Scientist: The target is regulator of sigma D, from a hydrothermal vent metagenome, and the binder is a nanobody.
Target sequence: MTTDITAGTDRRGRSREKLATLVKTRSETLSLYTELVNQRPFEGDEVTNEALQEFCQALIDYAASAHFQLYRLISDKLERRNPVLEVADKVYPQIIHTTDMILRFNDKYDAVDLTNGGNETLSLLDADLSNLGETLAERIQLEDQVIGAMTGQMH
Starting nanobody sequence: QVQLVESGGGSVQPGGSLRLSCVVSGYNIIIRLAGWFRQVPGKGLEWVSGILISKGIPYYADSVKGRFTISQDNAKNTVYLQMNSLKPEDTAMYYCAALIRDLDTGKAYLYWGKGTQVTVSS

The predicted pose of the binder on its target:
């Protein structure tokens, strides 16, 4: 098969660039998650509130970017026999669930002012962050299954 | 139950404009993410544009940046794609897709429309 070196380089370069962006935004989001949870036990102070808002922004940017970059691979009706698409199609319902959970967290907290909240709000945040951590771990595992299929097909 | 209906497709000459609409209907739902995809017969599905409904943040594929604009009217549960400076390579079936949470089940699902044809030719 004759490969147009320019076309092949452009296609592989664009796919690699999009995967690198996904991994970078994911790493940035996880770093901010860690910085936030390290402030436990939570107090309604300005430092925690700023950390929460920075995390919420990174979280939404990650979820949207990951969703659009993986989405086209799962829904290609003409290539459903492709092993990469079969893996992606299998895990995509779970990815959708994790996206919804991430967006629910963001909806709840992206406009919250912790300096004005009571102990119940801080306890809810503590519990919600623990649940979100589990969701993010699941999400990363699902994403890595798709990424692995895209970059390392086995035979 | 949940339905996505695209409209606004048609034939235009190069350089022309079209506005696609995607009306989402359903009981007790919240639209989370919406987007447009396109497909040329015999080729794979291509993502075109997306929007984060809660914040109105738009996203675009490189091939359409500066020419296409995605927007929303939440009161009508409608997502729009304004397509300007159309080129023959924009010819495709355009599909609306949306991630929608069903408030009765608490679960989110991905829904697709049936598509609307866009043809750009001289």
């Amino acid at each position: 098969m004759t490969t147009d070196i320019t076309a092949g380089t452009d296609r592989r370069g664009r796919s690699r660039e999009k995967l690198a962006t996904l991994v970078k935004t994911r790493s940035e989001t996880l770093s901010l998650y860690t910085e936030l949870v390290n402030q436990r036990p939570f107090e309604g102070d300005e430092v925690t509130n700023e950390a929460l808002q920075e995390f919420c922004q990174a979280l939404i940017d990650y979820a949207a970017s990951a969703h659009f970059q993986l989405y086209r691979l799962i829904s290609d009706k003409l290539e459903r026999r492709n092993p990469v698409l079969e893996v992606a199609d299998k895990v995509y319902p779970q990815i959708i669930h994790t996206t919804d959970m991430i967006l629910r967290f963001n909806d709840k907290y992206d406009a919250v002012d912790l300096t004005n909240g009571g102990n119940e709000t801080l306890s809810l945040l503590d519990a919600d962050l623990s649940n979100l951590g589990e969701t993010l771990a699941e999400r990363i595992q699902l994403e890595d299954q798709v990424i692995g299929a895209m970059t390392g097909q086995m035979h | 139950q949940v339905q996505l209906v695209e409209s606004g497709g048609g034939s235009v000459q190069p350089g022309g404009s079209l506005r696609l609409s995607c009306v989402v209907s359903g009981y007790n739902i919240i639209i989370r993410l919406a987007g447009w995809f396109r497909q040329v017969p015999g080729k794979g599905l291509e993502w075109v544009s997306g929007i984060l409904i809660s914040k109105g943040i738009p996203y675009y594929a490189d091939s359409v940046k500066g020419r296409f604009t995605i927007s929303q009217d939440n009161a009508k549960n409608t997502v729009y794609l304004q397509m300007n400076s159309l080129k023959p390579e924009d010819t495709a079936m355009y599909y609306c897709a949306a991630l929608i949470r069903d408030l009765d089940t608490g679960k989110a699902y991905l829904y697709w429309g049936k598509g609307t044809q866009v043809t750009v030719s001289s």
Every structure and binding effect discussed here is a computer prediction; none has been measured. Take L110F first, in CDR3, counting residues straight along the chain. Would the L110F variant bind the target less well than the current lead, which is the starting nanobody itself?

Colleague: Yes, less well, by the prediction, so the starting design stays in the lead. L110 packs against the target's Y71. F110 keeps that contact and adds H67 and Y92, so the larger aromatic ring touches more of the target and still scores as a weaker predicted binder. The contacts don't explain why.

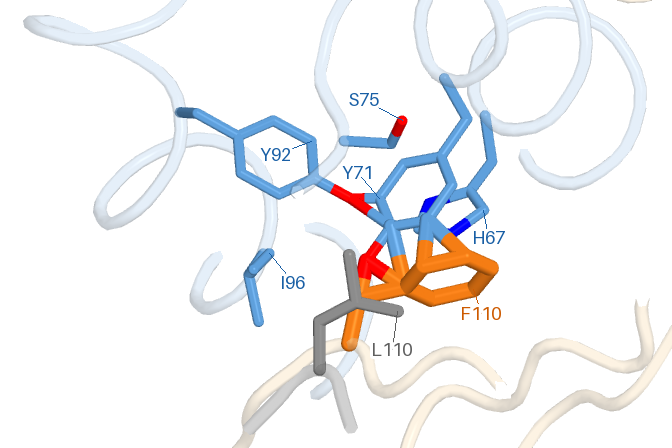
Close-up of L110F, with the old side chain in gray, the new one in orange and the target's residues, including H67, Y71 and Y92, in blue. These views use one predicted model apiece and draw its polar contacts as dashes; the text counts only contacts that most of the models share.

Scientist: Now G50W, in CDR2. What's the predicted binding outcome of that swap?

Colleague: A large reduction, and the lead is unchanged. G50 has no side chain and only grazes the target's F68. With W50, the model can't settle on a placement it trusts, so there are no new contacts to read. A likely reason is size: tryptophan is the bulkiest side chain, and it replaces the smallest residue at a spot close to the target.

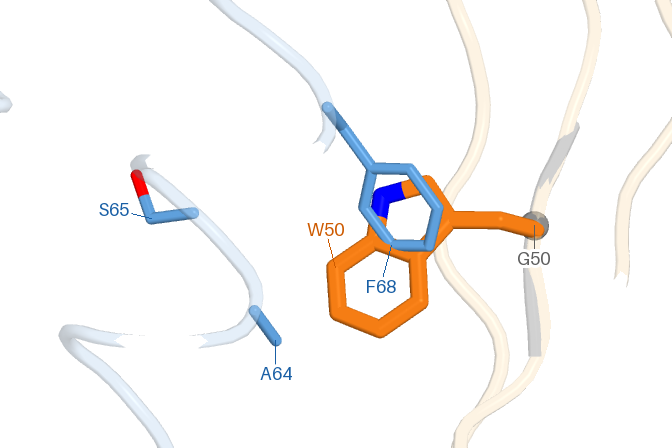
Close-up of G50W, with the variant laid onto the earlier design's pose, near target residues A64, S65 and F68.

Scientist: Consider R101E, in CDR3. Does it render the binder less effective at binding the target?

Colleague: Yes, less effective, as predicted, and the swap is dropped. R101 forms a salt bridge with the target's D100. It also packs on the target's R104, even though the two carry the same charge. E101 reverses the charge, and the predicted pose is no longer reliable. The probable trouble is that a negative side chain now faces D100, which is negative too.

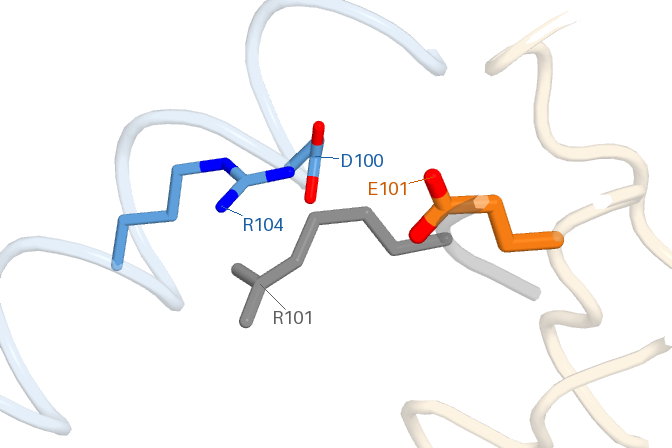
Close-up of R101E beside target residues D100 and R104.

Scientist: Then I57R, in CDR2. True or false: I57R makes the nanobody a weaker predicted binder of the target.

Colleague: False, it becomes a much stronger predicted binder, and I57R is carried forward as the current lead. I57 is a greasy side chain with no lasting contact on the target. R57 forms a salt bridge with the target's D61, and elsewhere the binder's L99 now packs on the target's H67. The gain plausibly comes from pairing a positive charge with an acidic residue that had no charged partner.

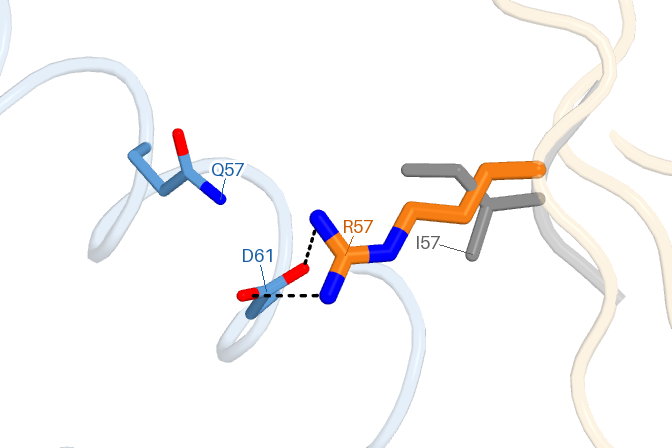
Close-up of I57R beside target residues Q57 and D61.

Scientist: With R57 in place, look at K55Q, also in CDR2. Does it weaken or strengthen the predicted grip on the target?

Colleague: It weakens it, by a large margin, so K55 stays. K55 makes a salt bridge with the target's D110. Q55 only brushes I60, N106 and D110. Glutamine is polar but uncharged, so the likely cost is the lost attraction to that aspartate.

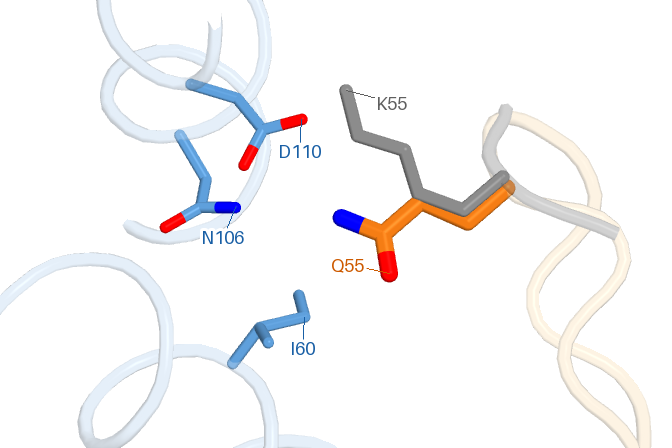
Close-up of K55Q beside target residues I60, N106 and D110.

Scientist: Back to position 110 in CDR3, this time with L110Q. Would that variant bind the target less well than the current lead?

Colleague: No, about as well, according to the prediction, and the lead doesn't change. L110 packs on the target's Y71 and Y92. Q110 keeps Y71, gives up Y92 and gains a hydrogen bond to H67. Elsewhere, the binder's R57 picks up a hydrogen bond to the target's Q57, and its W112 both packs on and hydrogen-bonds to Y71. A polar side chain seems tolerable here, perhaps because its new hydrogen bond offsets the greasy contact it loses.

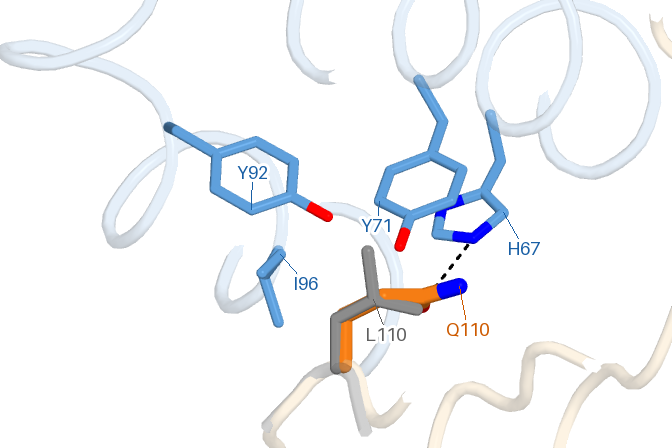
Close-up of L110Q beside target residues H67, Y71, Y92 and I96.

Scientist: Here is a design with four swaps together: L33K in CDR1, Y59P in CDR2, and L99P and G106S in CDR3. What's the predicted binding outcome?

Colleague: A reduction, so none of the four is kept. The binder also settles in a different pose. L33 packs on the target's H67, F68 and L103, while K33 forms salt bridges with D107 and D110. Y59 packs on A64 and F68 and hydrogen-bonds to D61, but P59 merely skims Q57. L99 leaves H67, I96 and T99, and P99 lands on I60 and L103. At 106, the backbone hydrogen bond to R104 survives the change to serine. With everything moving at once, the loss can't be pinned on any one swap.

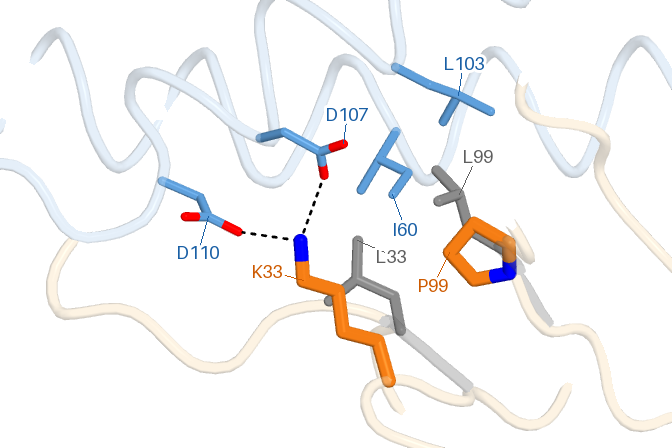
Close-up of L33K and L99P, with the old binder laid onto the new pose, near target residues I60, L103, D107 and D110.

Scientist: Take position 99 alone, then, with L99M. Does it render the binder less effective at binding the target?

Colleague: No, more effective, the prediction says, and L99M joins I57R in the current lead. L99 packs on the target's H67, I96 and T99. M99 holds all three and also reaches D100. Methionine is greasy like leucine but longer and more flexible, which may let it cover a little more of the surface.

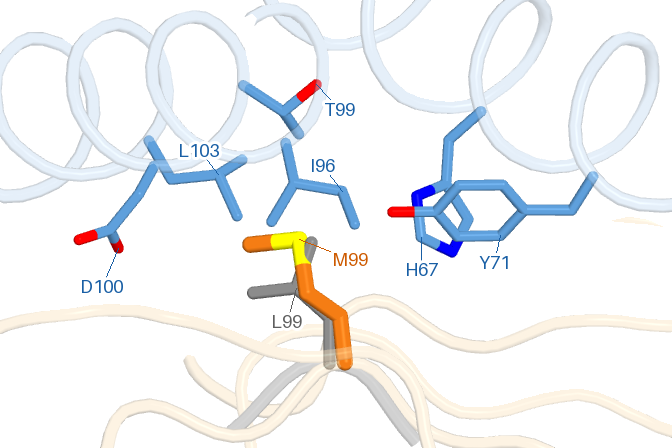
Close-up of L99M beside target residues H67, I96, T99 and D100.

Scientist: What about R101G, in CDR3? True or false: it makes the nanobody a weaker predicted binder.

Colleague: True, it becomes much weaker in the prediction, and R101 stays. G101 has no side chain, so the salt bridge with the target's D100 and the packing on R104 both vanish. The pose shifts, the binder's A108 loses its contact with D100, and the binder's R32 ends up close to R104, like charge near like. The simplest inference is that this spot needs a positive side chain to meet D100, which also fits the result for R101E.

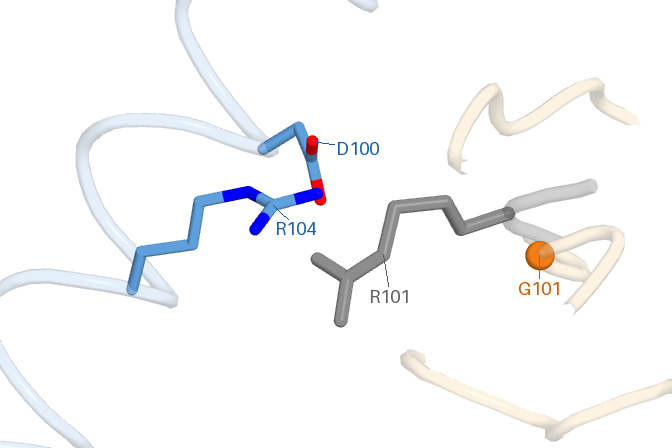
Close-up of R101G beside target residues D100 and R104.

Scientist: Another group of four: L33I in CDR1, L52V in CDR2, and I100L and L110Q in CDR3. Does the set weaken or strengthen the predicted grip on the target?

Colleague: It strengthens it, and all four are carried into the current lead. I33 keeps the target's H67 and L103 and adds F68. V52 still packs on I60 but no longer on L103. Position 100 has no steady contact before or after. Q110 packs on Y71 and now Y92. Around them, the binder's K55 and R57 both gain packing on I60. The three greasy swaps are mild changes of shape, so a slightly better fit is plausible, but no single swap can take the credit. L110Q made little difference by itself in an earlier lead.

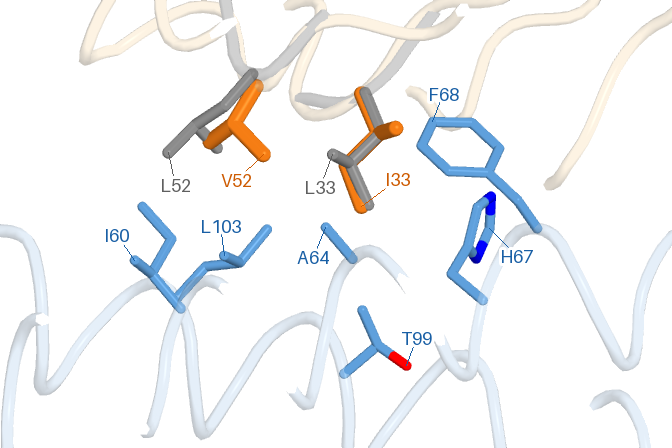
Close-up of L33I and L52V beside target residues I60, H67, F68 and L103.

Scientist: Now V52A, S54R and Y59R in CDR2, with G106S in CDR3. Would this variant bind the target less well than the current lead?

Colleague: Yes, far less well, by the prediction, and the lead stands. A52 still packs on the target's I60. S54 hydrogen-bonds to D107, and R54 replaces that with salt bridges to D107 and D110. Y59 packs on D61 and A64 and hydrogen-bonds to D61, whereas R59 hardly meets D61. S106 keeps the backbone hydrogen bond to R104. Nearby, K55 swaps its salt bridge with D110 for a hydrogen bond to that residue's backbone and loses its packing on I60. R32 loses its salt bridge with D100, while R101 gains one with D107 and W47 packs on Q69. The new charge pairs don't rescue the design, and the swaps can't be separated here.

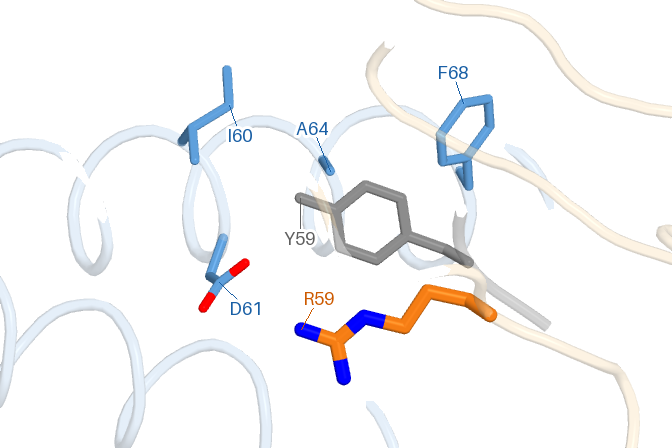
Close-up of Y59R beside target residues I60, D61, A64 and F68.

Scientist: Isolate position 59, then, with Y59P. What's the predicted binding outcome?

Colleague: A large reduction, so Y59 remains. P59 makes no steady contact, so the packing on the target's D61 and A64 and the hydrogen bond to D61 all go. The effects spread: R32 loses its salt bridge with D100, S54 its hydrogen bond to D107, and R57 its packing on I60. V52 gains only a contact with A64. Proline has neither tyrosine's ring nor its hydroxyl, which probably accounts for the lost contacts at this position.

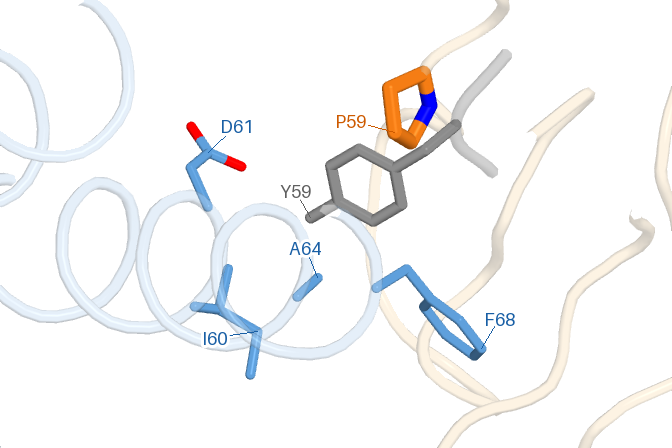
Close-up of Y59P beside target residues I60, D61, A64 and F68.

Scientist: Next to K55 sits S54. Does S54K render the binder less effective at binding the target?

Colleague: No; it is predicted to be about equally effective, and the lead keeps S54. The serine's hydrogen bond to the target's D107 gives way to K54 packing on that same residue, while K55 loses its packing on I60. Lysine's charge suits an aspartate, but any benefit may be cancelled by what is lost.

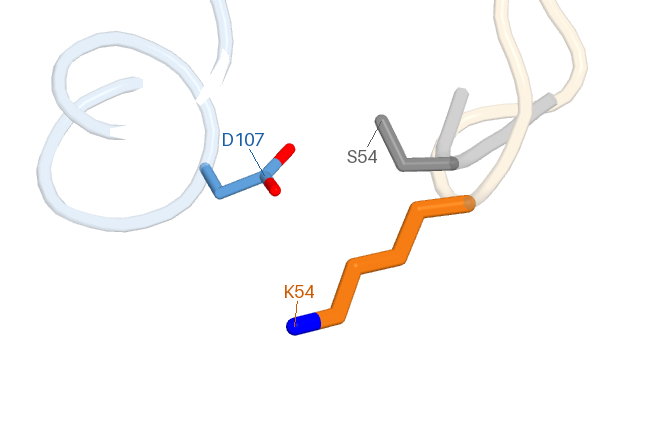
Close-up of S54K beside target residue D107.

Scientist: Try a smaller polar residue at 59, Y59S. True or false: it makes the nanobody a weaker predicted binder.

Colleague: True, it becomes weaker in the prediction, and Y59 holds its place. S59 makes no steady contact with the target, so the packing on D61 and A64 and the hydrogen bond to D61 disappear. Serine does have a hydroxyl, so the likely shortfall is size: it is too small to replace the tyrosine.

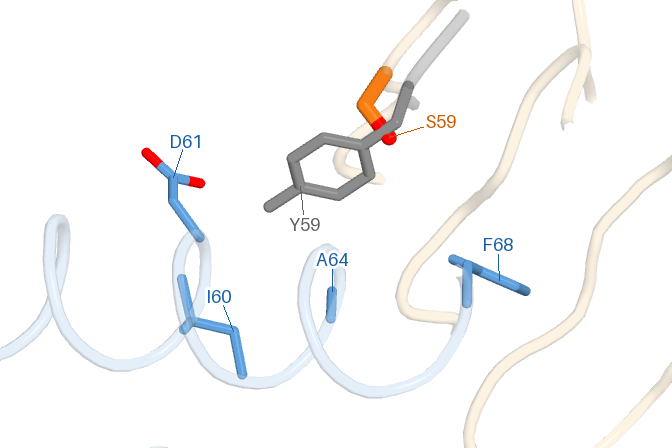
Close-up of Y59S beside target residues I60, D61, A64 and F68.

Scientist: Consider R32A, in CDR1. Does it weaken or strengthen the predicted grip on the target?

Colleague: Neither; the predicted grip is essentially unchanged, and the lead keeps R32. That is surprising on the contacts alone. R32 forms salt bridges with the target's D100 and D107 and packs on L103, while A32 only grazes L103. K55 gains packing on D107 and loses it on I60. One possible reason is that other positive residues, R101 and K55, still serve this acidic patch.

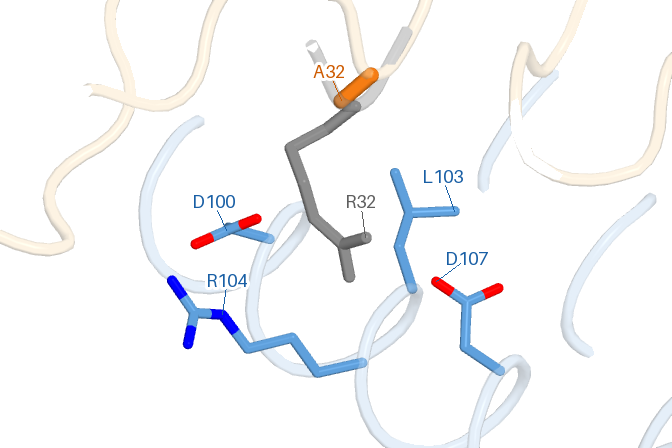
Close-up of R32A beside target residues D100, L103, R104 and D107.

Scientist: Four swaps at once again: I33R in CDR1, S54K and R57T in CDR2, and R101I in CDR3. Would this variant bind the target less well than the current lead?

Colleague: Yes, far less well, as predicted, and nothing is kept. The lead has I33 packed on the target's H67, F68 and L103, S54 hydrogen-bonded to D107, R57 paired with D61, and R101 paired with D100. In the variant, none of the four new residues has a placement the model trusts. Losing two positive charges that face aspartates probably hurts, though the shares can't be divided. S54K alone was close to neutral.

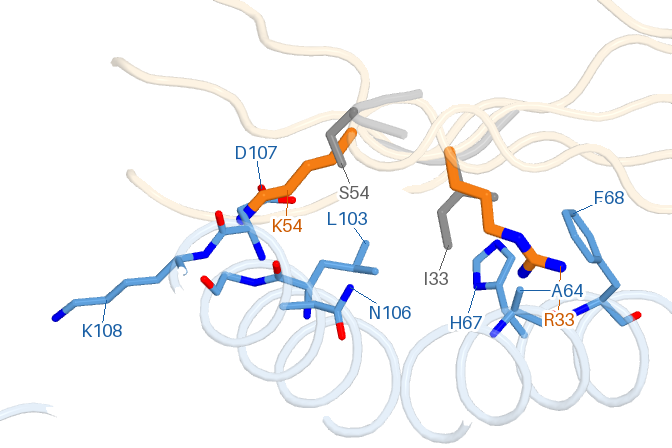
Close-up of I33R and S54K, with the variant laid onto the earlier design's pose, near target residues H67, F68, L103 and D107.

Scientist: And Y109L, in CDR3: what's the predicted binding outcome?

Colleague: No meaningful shift, and the lead keeps Y109. Both the tyrosine and the leucine do no more than touch the target's I96. With so little contact to lose, a small effect is unsurprising.

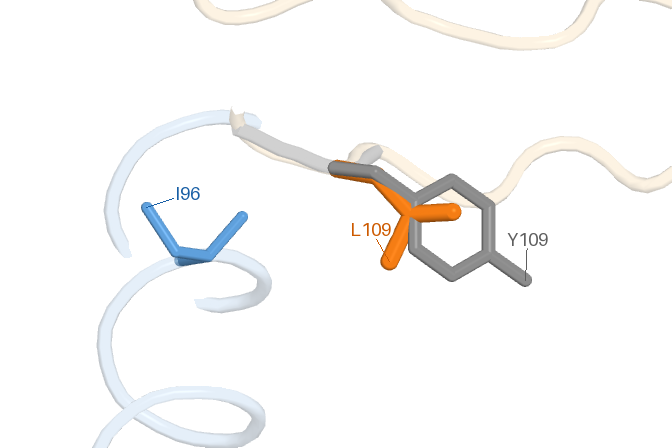
Close-up of Y109L beside target residue I96.

Scientist: Which design ends up best, and how does it differ from the start?

Colleague: The lead that took in L33I, L52V, I100L and L110Q, on top of I57R and L99M. It is predicted to bind far better than the starting nanobody, with a confident modelled interface.
Final nanobody sequence: QVQLVESGGGSVQPGGSLRLSCVVSGYNIIIRIAGWFRQVPGKGLEWVSGIVISKGRPYYADSVKGRFTISQDNAKNTVYLQMNSLKPEDTAMYYCAAMLRDLDTGKAYQYWGKGTQVTVSS

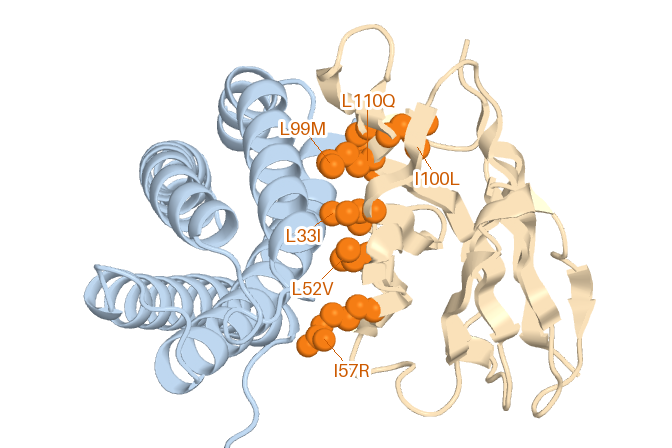
The whole final complex, with the target in pale blue, the binder in pale orange and the side chains that differ from the start as orange spheres.

Scientist: So what does this target want from a binder?

Colleague: The predictions favor positive side chains facing its aspartates, around a greasy center. Arginine at 57 meets D61, lysine at 55 meets D107 and D110, and arginine at 101 meets D100. Single swaps support all three, and at 101 both a negative residue and a bare glycine are predicted to cost binding. Not every charge counts equally, since R32 can become alanine with little predicted change.

Tyrosine at 59 also looks important: proline and serine each lose its contacts with D61 and A64 and lower the predicted binding, and arginine fares badly within a group. At 99, a long, greasy methionine suits the patch formed by H67, I96 and T99. Isoleucine at 33 and valine at 52 fit the greasy surface around I60, H67, F68 and L103, but they arrive together, so their separate worth is unknown. Charged residues at 33 appear only in groups that do worse, which is a caution, not proof.

Position 110 accepts leucine or glutamine, while phenylalanine is disfavored despite its extra contacts. Positions 54 and 109 tolerate the single swaps seen here. What to avoid is bulk at 50, losing the positive charge at 55 or 101, and trading away the tyrosine at 59. More contacts alone don't guarantee a better prediction, and whether any of these designs really binds remains unknown.